A nanobody against the divalent cation tolerance protein

Target, the divalent cation tolerance protein: MSGGGCGMTRAIVVQTATALLEEAERIAQALLEEGLAACVQITPIRSRYVWKGRIERQDEHLLLIKTREDLFESVHGRILALHGYEQPEVIALPVSDGDPGYLAWIAEVTRRRD

Starting nanobody, numbered sequentially: EVQLLESGGGEVQPGGSLRLSCAASGFTFSKYRESWYRQAPGKQREWVSTITSSGSTYYAESVKGRFTISRDNAKNTLYLQMSSLRAEDTAVYYCAKQEVEDKYRLNEENEDYWGQGTLVTVKP

This is the structural model for those sequences.
């Protein structure tokens, strides 16, 4: 349910994973420079997944992207423009609760620029 | 091999419209994401829009509501319909094909392919 008293949109964490650290860094840099994310955390992960009928394993780099819910479509498209996977993970996790100052900060740094 | 040729640029008044085209060859066009980028003099190349193989569209905040990306897979052509043009839209516009084969993007072979660009000038 959207609609707080002050009209602020909900924060989300968008997740995606890349094969190369350089790719993760390019995505993070683009999102931050363009005001599409307040913070991008990058961590190495091990993945196992089903792809074309086989279980694959891959070392990847997980991006946790802190942003506003109403920016998801733009974040998704920007990731797709940079991401090398045929079917990249791009999912949004709603922030159900958080420190009010931190959440306000996310909204402030992702406020639209001219 | 892979070839992308943009066309449709030109001079236009503020508030005007242009339609850019990108003729693609050398790959199975319908299977790939395609994007438009632009580069104004003295600035970094800027992402504008992406369309997926399934037809979903995404836009930079600066062009949302004014630009429409589309594709015609039968003609191997990518389009960008631009309206309500502003002086800040002045740039060379490029179409790009992303290499999306999972194995080759998993290695160091991360070469996107670019056209030569088409100039759009919006008069002050």

All structures here were computed rather than measured, and every binding outcome is a prediction from them.

Design 1. S56R and K103R changed binder residues in CDR2 and CDR3, neither in steady contact with the target. Following these mutations, the modelled complex showed improved binding, and this design became the reference, the best so far and the base for further mutations. R103 lay against target Y85 while R56 found no partner, suggesting that the flat guanidinium group at 103 suited an aromatic neighbour.

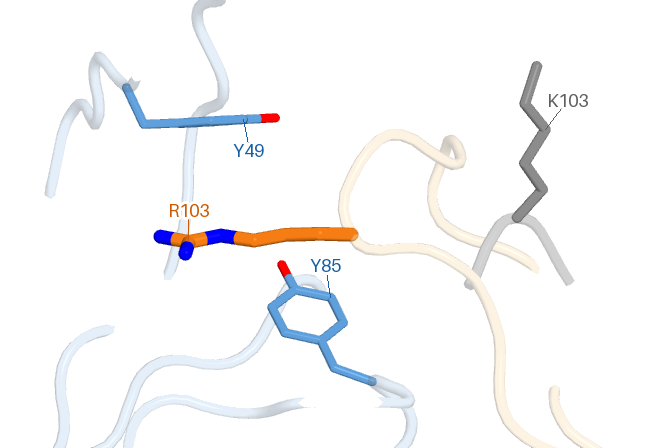
K103R near target Y49 and Y85, with the old binder overlaid on the new pose (old side chain gray, new orange, target blue). These views use one predicted model apiece and draw its polar contacts as dashes; the text follows the consensus of the predictions, so the two can differ.

Design 2. Y58N replaced a ring resting on target H76, G77 and L80, and Q98T shortened a side chain hydrogen-bonded to the target backbone at A81, L82 and H83. On this prediction, the pair would make binding far weaker, so the reference stood. No reliable pose emerged; both smaller residues may have fallen short of the helix.

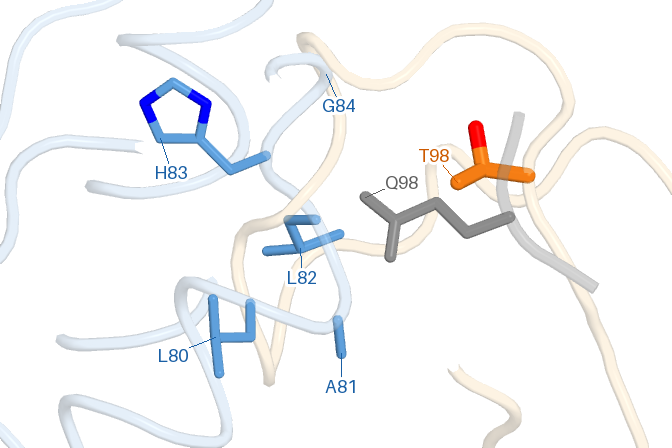
Q98T overlaid on the earlier pose, near target L80 to G84.

Design 3. Y59W altered a residue whose backbone bonded to target S74, while R103G and Y104M replaced side chains touching target Y85 and Y49, respectively. With these mutations, predicted affinity fell sharply, and they were dropped. The binder could not be placed confidently. Glycine may have cost packing and loosened CDR3, but its effect was not isolated.

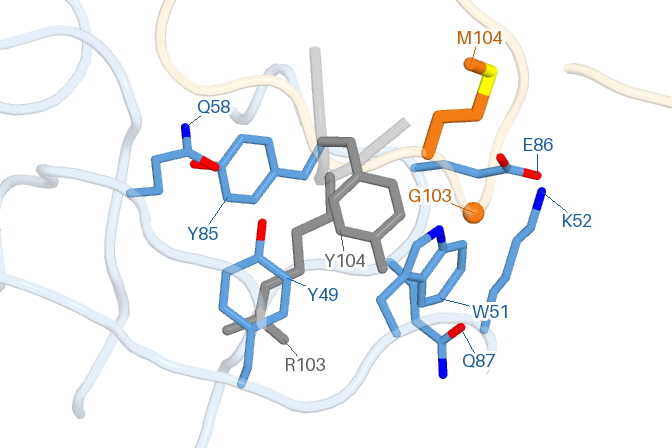
Y104M and R103G overlaid on the earlier pose, near target Y49, W51 and Y85.

Design 4. Q98K replaced the glutamine bonded to the target's A81 to H83 backbone, and L106Q changed a leucine with no steady partner. The predicted consequence was strengthened binding, making this the reference. K98 kept the bond to target L82, despite sitting near positively charged target R26. Q106 touched target A19 and hydrogen-bonded to E23, which leucine's side chain cannot do. That bond, or a new salt bridge from binder E109 to target R26, may have helped.

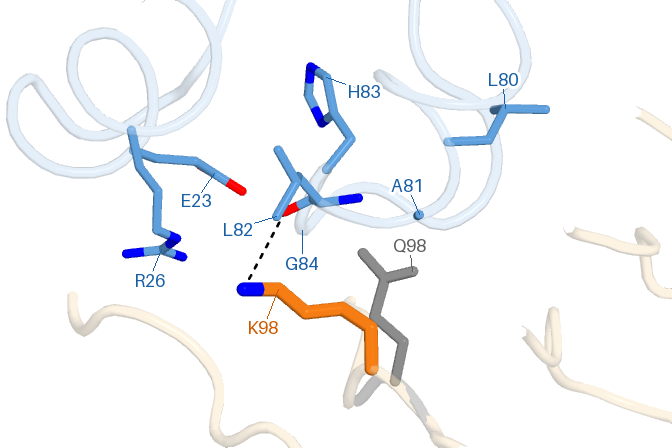
Q98K near target R26, L82 and H83.

Design 5. R56K changed an arginine by then salt-bridged to target E73, and Y58L removed the ring lying on target H76, G77 and L80. The mutations severely compromised predicted affinity and were discarded. No dependable pose remained. Lysine preserved the charge, so suspicion fell on leucine: a branched side chain probably covers the flat patch at a helical glycine less well than a ring.

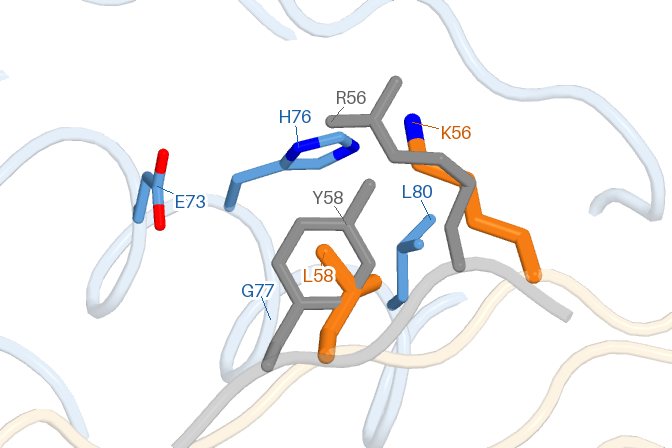
Y58L and R56K near target E73, H76, G77 and L80.

Design 6. R33G removed a CDR1 arginine hydrogen-bonded to the target backbone at L80, H83, Y85 and E86, and R56Q neutralized the partner of target E73. If these were introduced, the model indicated, binding would weaken greatly, so the reference held. The pose became uncertain. Arginine can donate hydrogen bonds to several carbonyls where a helix ends, an anchor that glycine presumably could not replace.

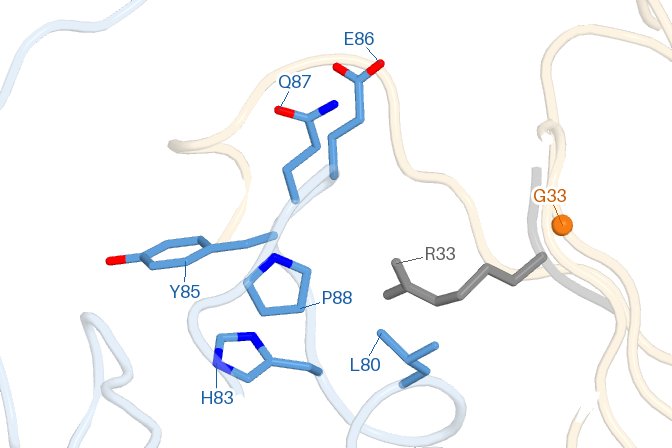
R33G near target L80, H83, Y85 and E86.

Design 7. K98V replaced the lysine contacting target L82 and H83, and E108V changed a residue that only grazed target L20. Following these mutations, the modelled complex showed impaired binding, and neither was kept. V98 touched target A81, and V108 skimmed G84. Valine's side chain could not bond to the target's L82 backbone, and binder Q106 lost its bond to target E23; either loss might have mattered.

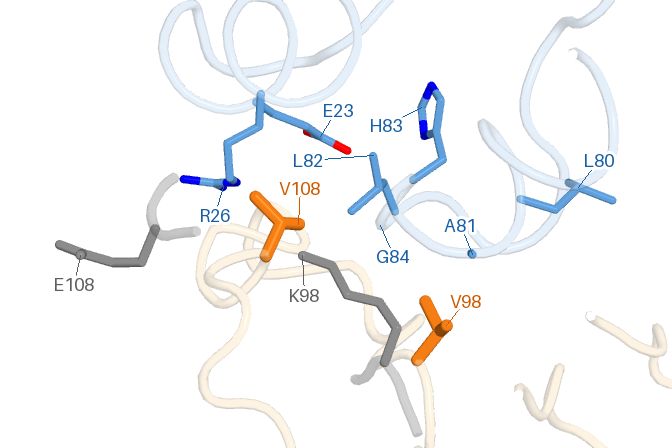
K98V and E108V near target A81, L82 and G84.

Design 8. K98S shortened the lysine bonded to target L82, and Y104F removed the hydroxyl from a ring touching target Y49 and Y85. On this prediction, the pair would make binding much weaker, and the reference was retained. Without a trustworthy pose, lost reach at 98 could not be distinguished from the missing hydroxyl as the cause.

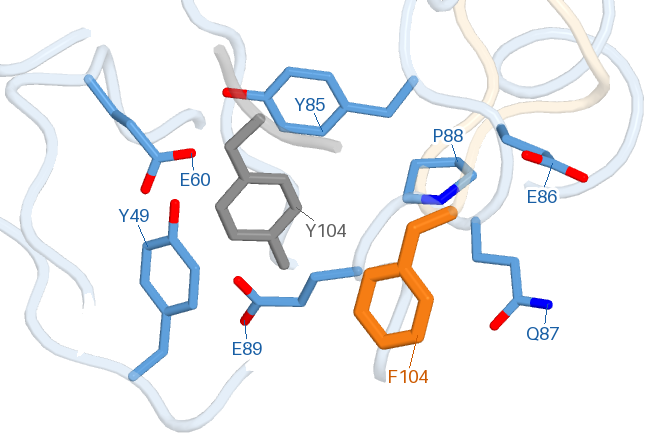
Y104F overlaid on the earlier pose, near target Y49, E60 and Y85.

Design 9. S30D changed a residue with no steady contact, Y104P removed the ring on target Y49 and Y85, and N110P replaced an asparagine bonded to the target's G84 backbone. With these mutations, predicted affinity rose, giving a new reference. P104 met target E56, D30 and P110 had no steady partners, and binder K31 gained a salt bridge to target E86. The prolines may have stiffened CDR3 in a useful shape, though no single mutation could be credited.

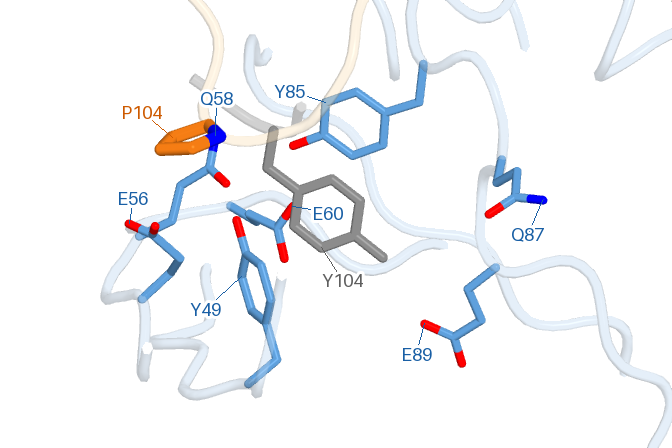
Y104P near target Y49, E56 and Y85.

Design 10. Y58R replaced the ring on target H76, G77 and L80. R103V replaced an arginine that now lay against target Y49 and Y85, salt-bridged E60 and bonded through its backbone to W51. The predicted consequence was greatly weakened binding, and both were dropped. No convincing pose was found, plausibly because two separate patches lost their packing together.

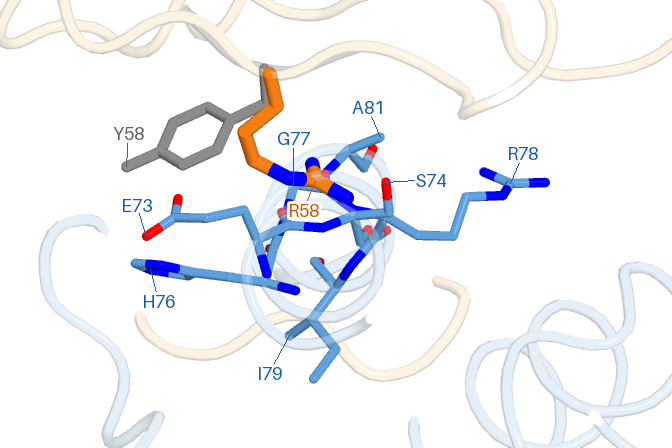
Y58R overlaid on the earlier pose, near target H76 and G77.

Design 11. T50S changed a residue brushing target G77 and A81, E99R one brushing G84, and V100I one nestled against G84, Y85 and E86. The mutations badly compromised predicted affinity, leaving the reference in place. S50 and R99 remained marginal, I100 touched only target E86, and binder Y37 lost its bond to target R78. Isoleucine may have fitted the loop poorly, but these modest changes did not fully explain the drop.

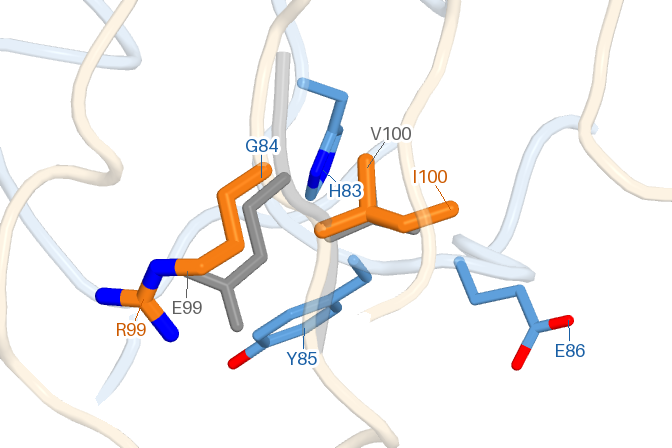
V100I and E99R near target H83 to E86.

Design 12. R33Y replaced the arginine gripping the target backbone, K98N the lysine against target L82 and H83, and R105W an arginine that salt-bridged target E23 and touched Y85. If these were introduced, binding was expected to weaken drastically, so none was kept. The binder had no reliable placement. Tyrosine probably could not reproduce R33's hydrogen bonds, although the other mutations may have contributed.

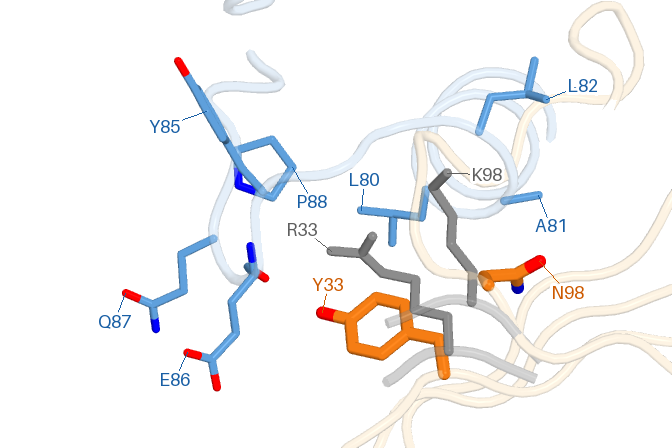
R33Y and K98N overlaid on the earlier pose, near target L80, L82, Y85 and E86.

Design 13. K98R enlarged the residue against target L82 and H83, and R105E reversed the charge paired with target E23. Following these mutations, the modelled complex showed impaired binding, and the reference stood. R98 bonded to the target backbone at A81 and L82, though close to positive R26. E105 made no steady contact, and binder R103 lost its salt bridge to target E60. A glutamate was probably a poor match for this acidic neighbourhood.

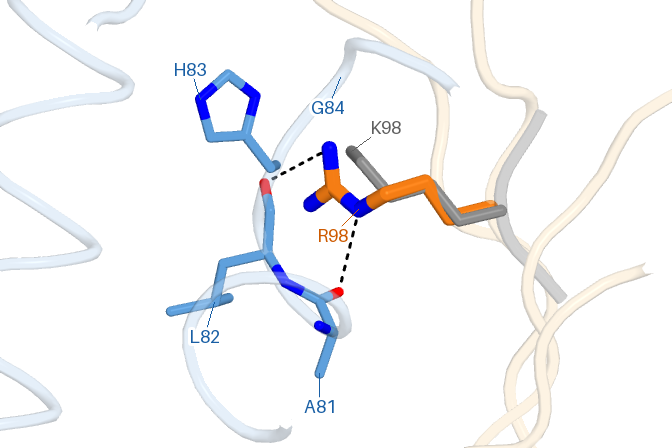
K98R near target A81 to G84.

Design 14. E101V changed a residue bonded backbone to backbone with target G84 and E86, and D112I one without steady contact. On this prediction, the pair would make binding stronger, and it became the reference. V101 kept both backbone bonds, while I112 remained unengaged. Binder R103 gained a backbone bond to target Q58, and binder Q106 regained target A19 and E23. Shedding two negative charges may have eased the approach to a glutamate-rich surface.

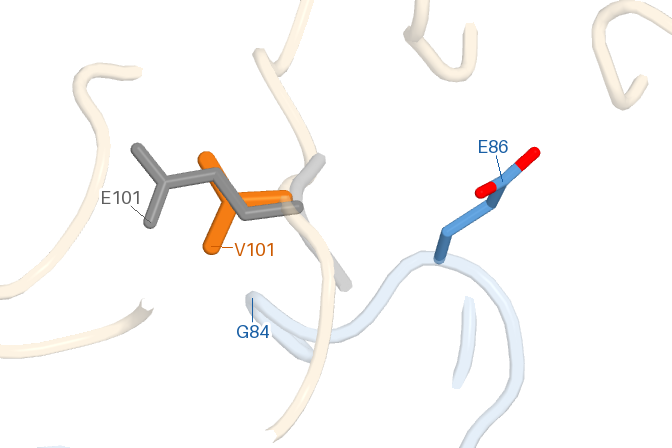
E101V near target G84 and E86.

Design 15. D102V replaced an aspartate touching target W51 and close to like-charged E86, while R103V removed the arginine engaging target Y49, Y85, Q58 and E60. The mutations compromised predicted affinity and were discarded. V102 rested on target W51 and E86, but V103 had no steady partner, and binder P104 and Q106 lost contacts too. Losing the arginine probably outweighed any relief from repulsion.

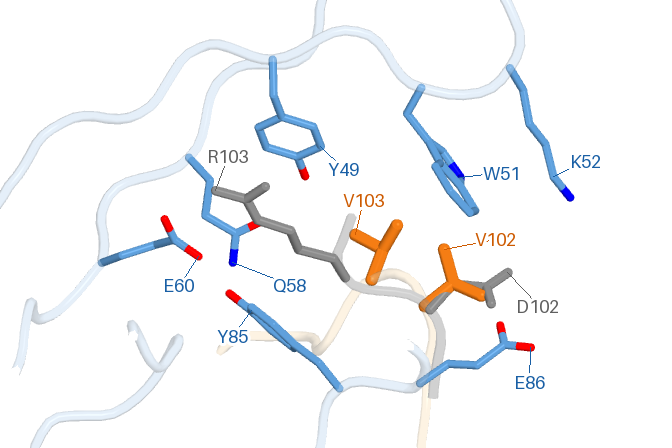
R103V and D102V near target Y49, W51, E60, Y85 and E86.

Design 16. T50S trimmed the threonine grazing target G77 and A81, and Y59I replaced the tyrosine whose backbone bonded to target S74. If both were introduced, the model indicated, binding would weaken greatly, so the reference held. S50 only brushed target A81, and I59 skimmed E73 without the S74 bond. Binder E61 also let go of target L71 and S74, suggesting that this edge of the interface had shifted.

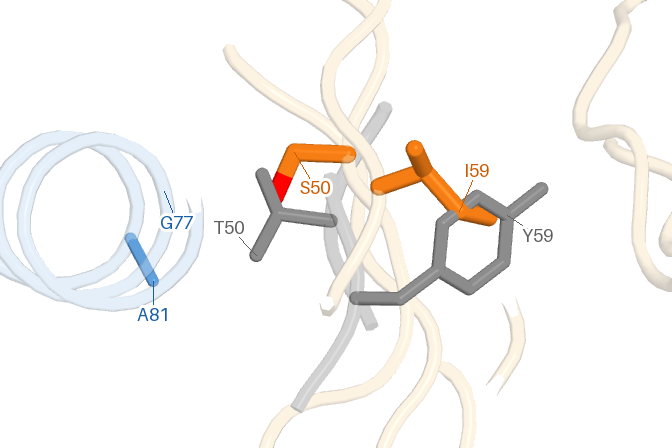
T50S and Y59I with target G77 and A81.

Design 17. R33M replaced the arginine bonded to target L80, H83, Y85 and E86, and Q106M the glutamine bonded to target E23. With these mutations, predicted affinity fell, and neither was kept. M33 merely touched target E86, while M106 preserved packing against A19, G84 and Y85. Both positions lost their hydrogen bonds, suggesting that a long side chain alone was insufficient.

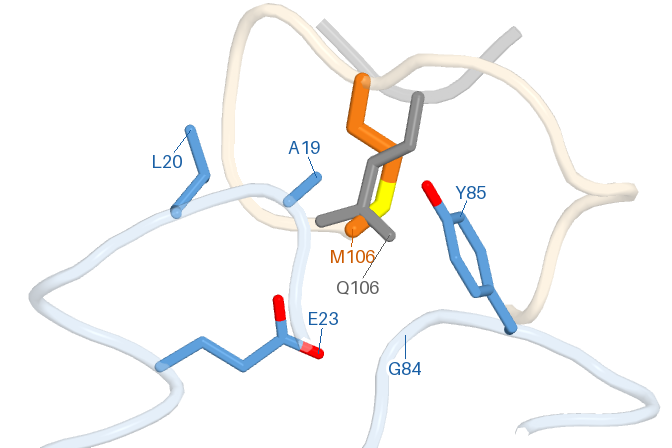
Q106M near target A19, E23, G84 and Y85.

Design 14 was the best overall and was predicted to bind far better than the start. It carried S30D, S56R, Q98K, E101V, K103R, Y104P, L106Q, N110P and D112I.

Final sequence: EVQLLESGGGEVQPGGSLRLSCAASGFTFDKYRESWYRQAPGKQREWVSTITSSGRTYYAESVKGRFTISRDNAKNTLYLQMSSLRAEDTAVYYCAKKEVVDRPRQNEEPEIYWGQGTLVTVKP

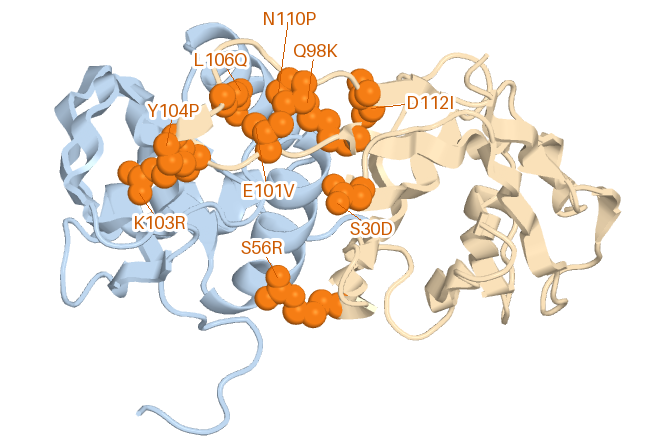
The final complex, with the target pale blue, the binder pale orange and side chains differing from the start as orange spheres.

Because mutations always came in groups, preferences at single positions remain inferences. Along the target helix from L71 to L82, the predictions favored an aromatic ring at binder position 58 over target G77, with binder Y59 and E61 holding target S74. Binder Y37 and W47 also touched this helix but were never varied. Where the helix ends, the predictions favored hydrogen-bond donors reaching the target backbone: arginine at binder 33 and lysine at 98.

Elsewhere in CDR3, they favored valines at 100 and 101 along the target's G84 to E86 loop, arginine at 103 to combine aromatic packing with a salt bridge to target E60, and glutamine at 106 to reach target E23. Prolines at 104 and 110 accompanied a predicted gain. The predictions argued against replacing binder R33, Y58, Y59 or R103, shortening residue 98, or placing an acid at 105, and both designs containing T50S fared very poorly.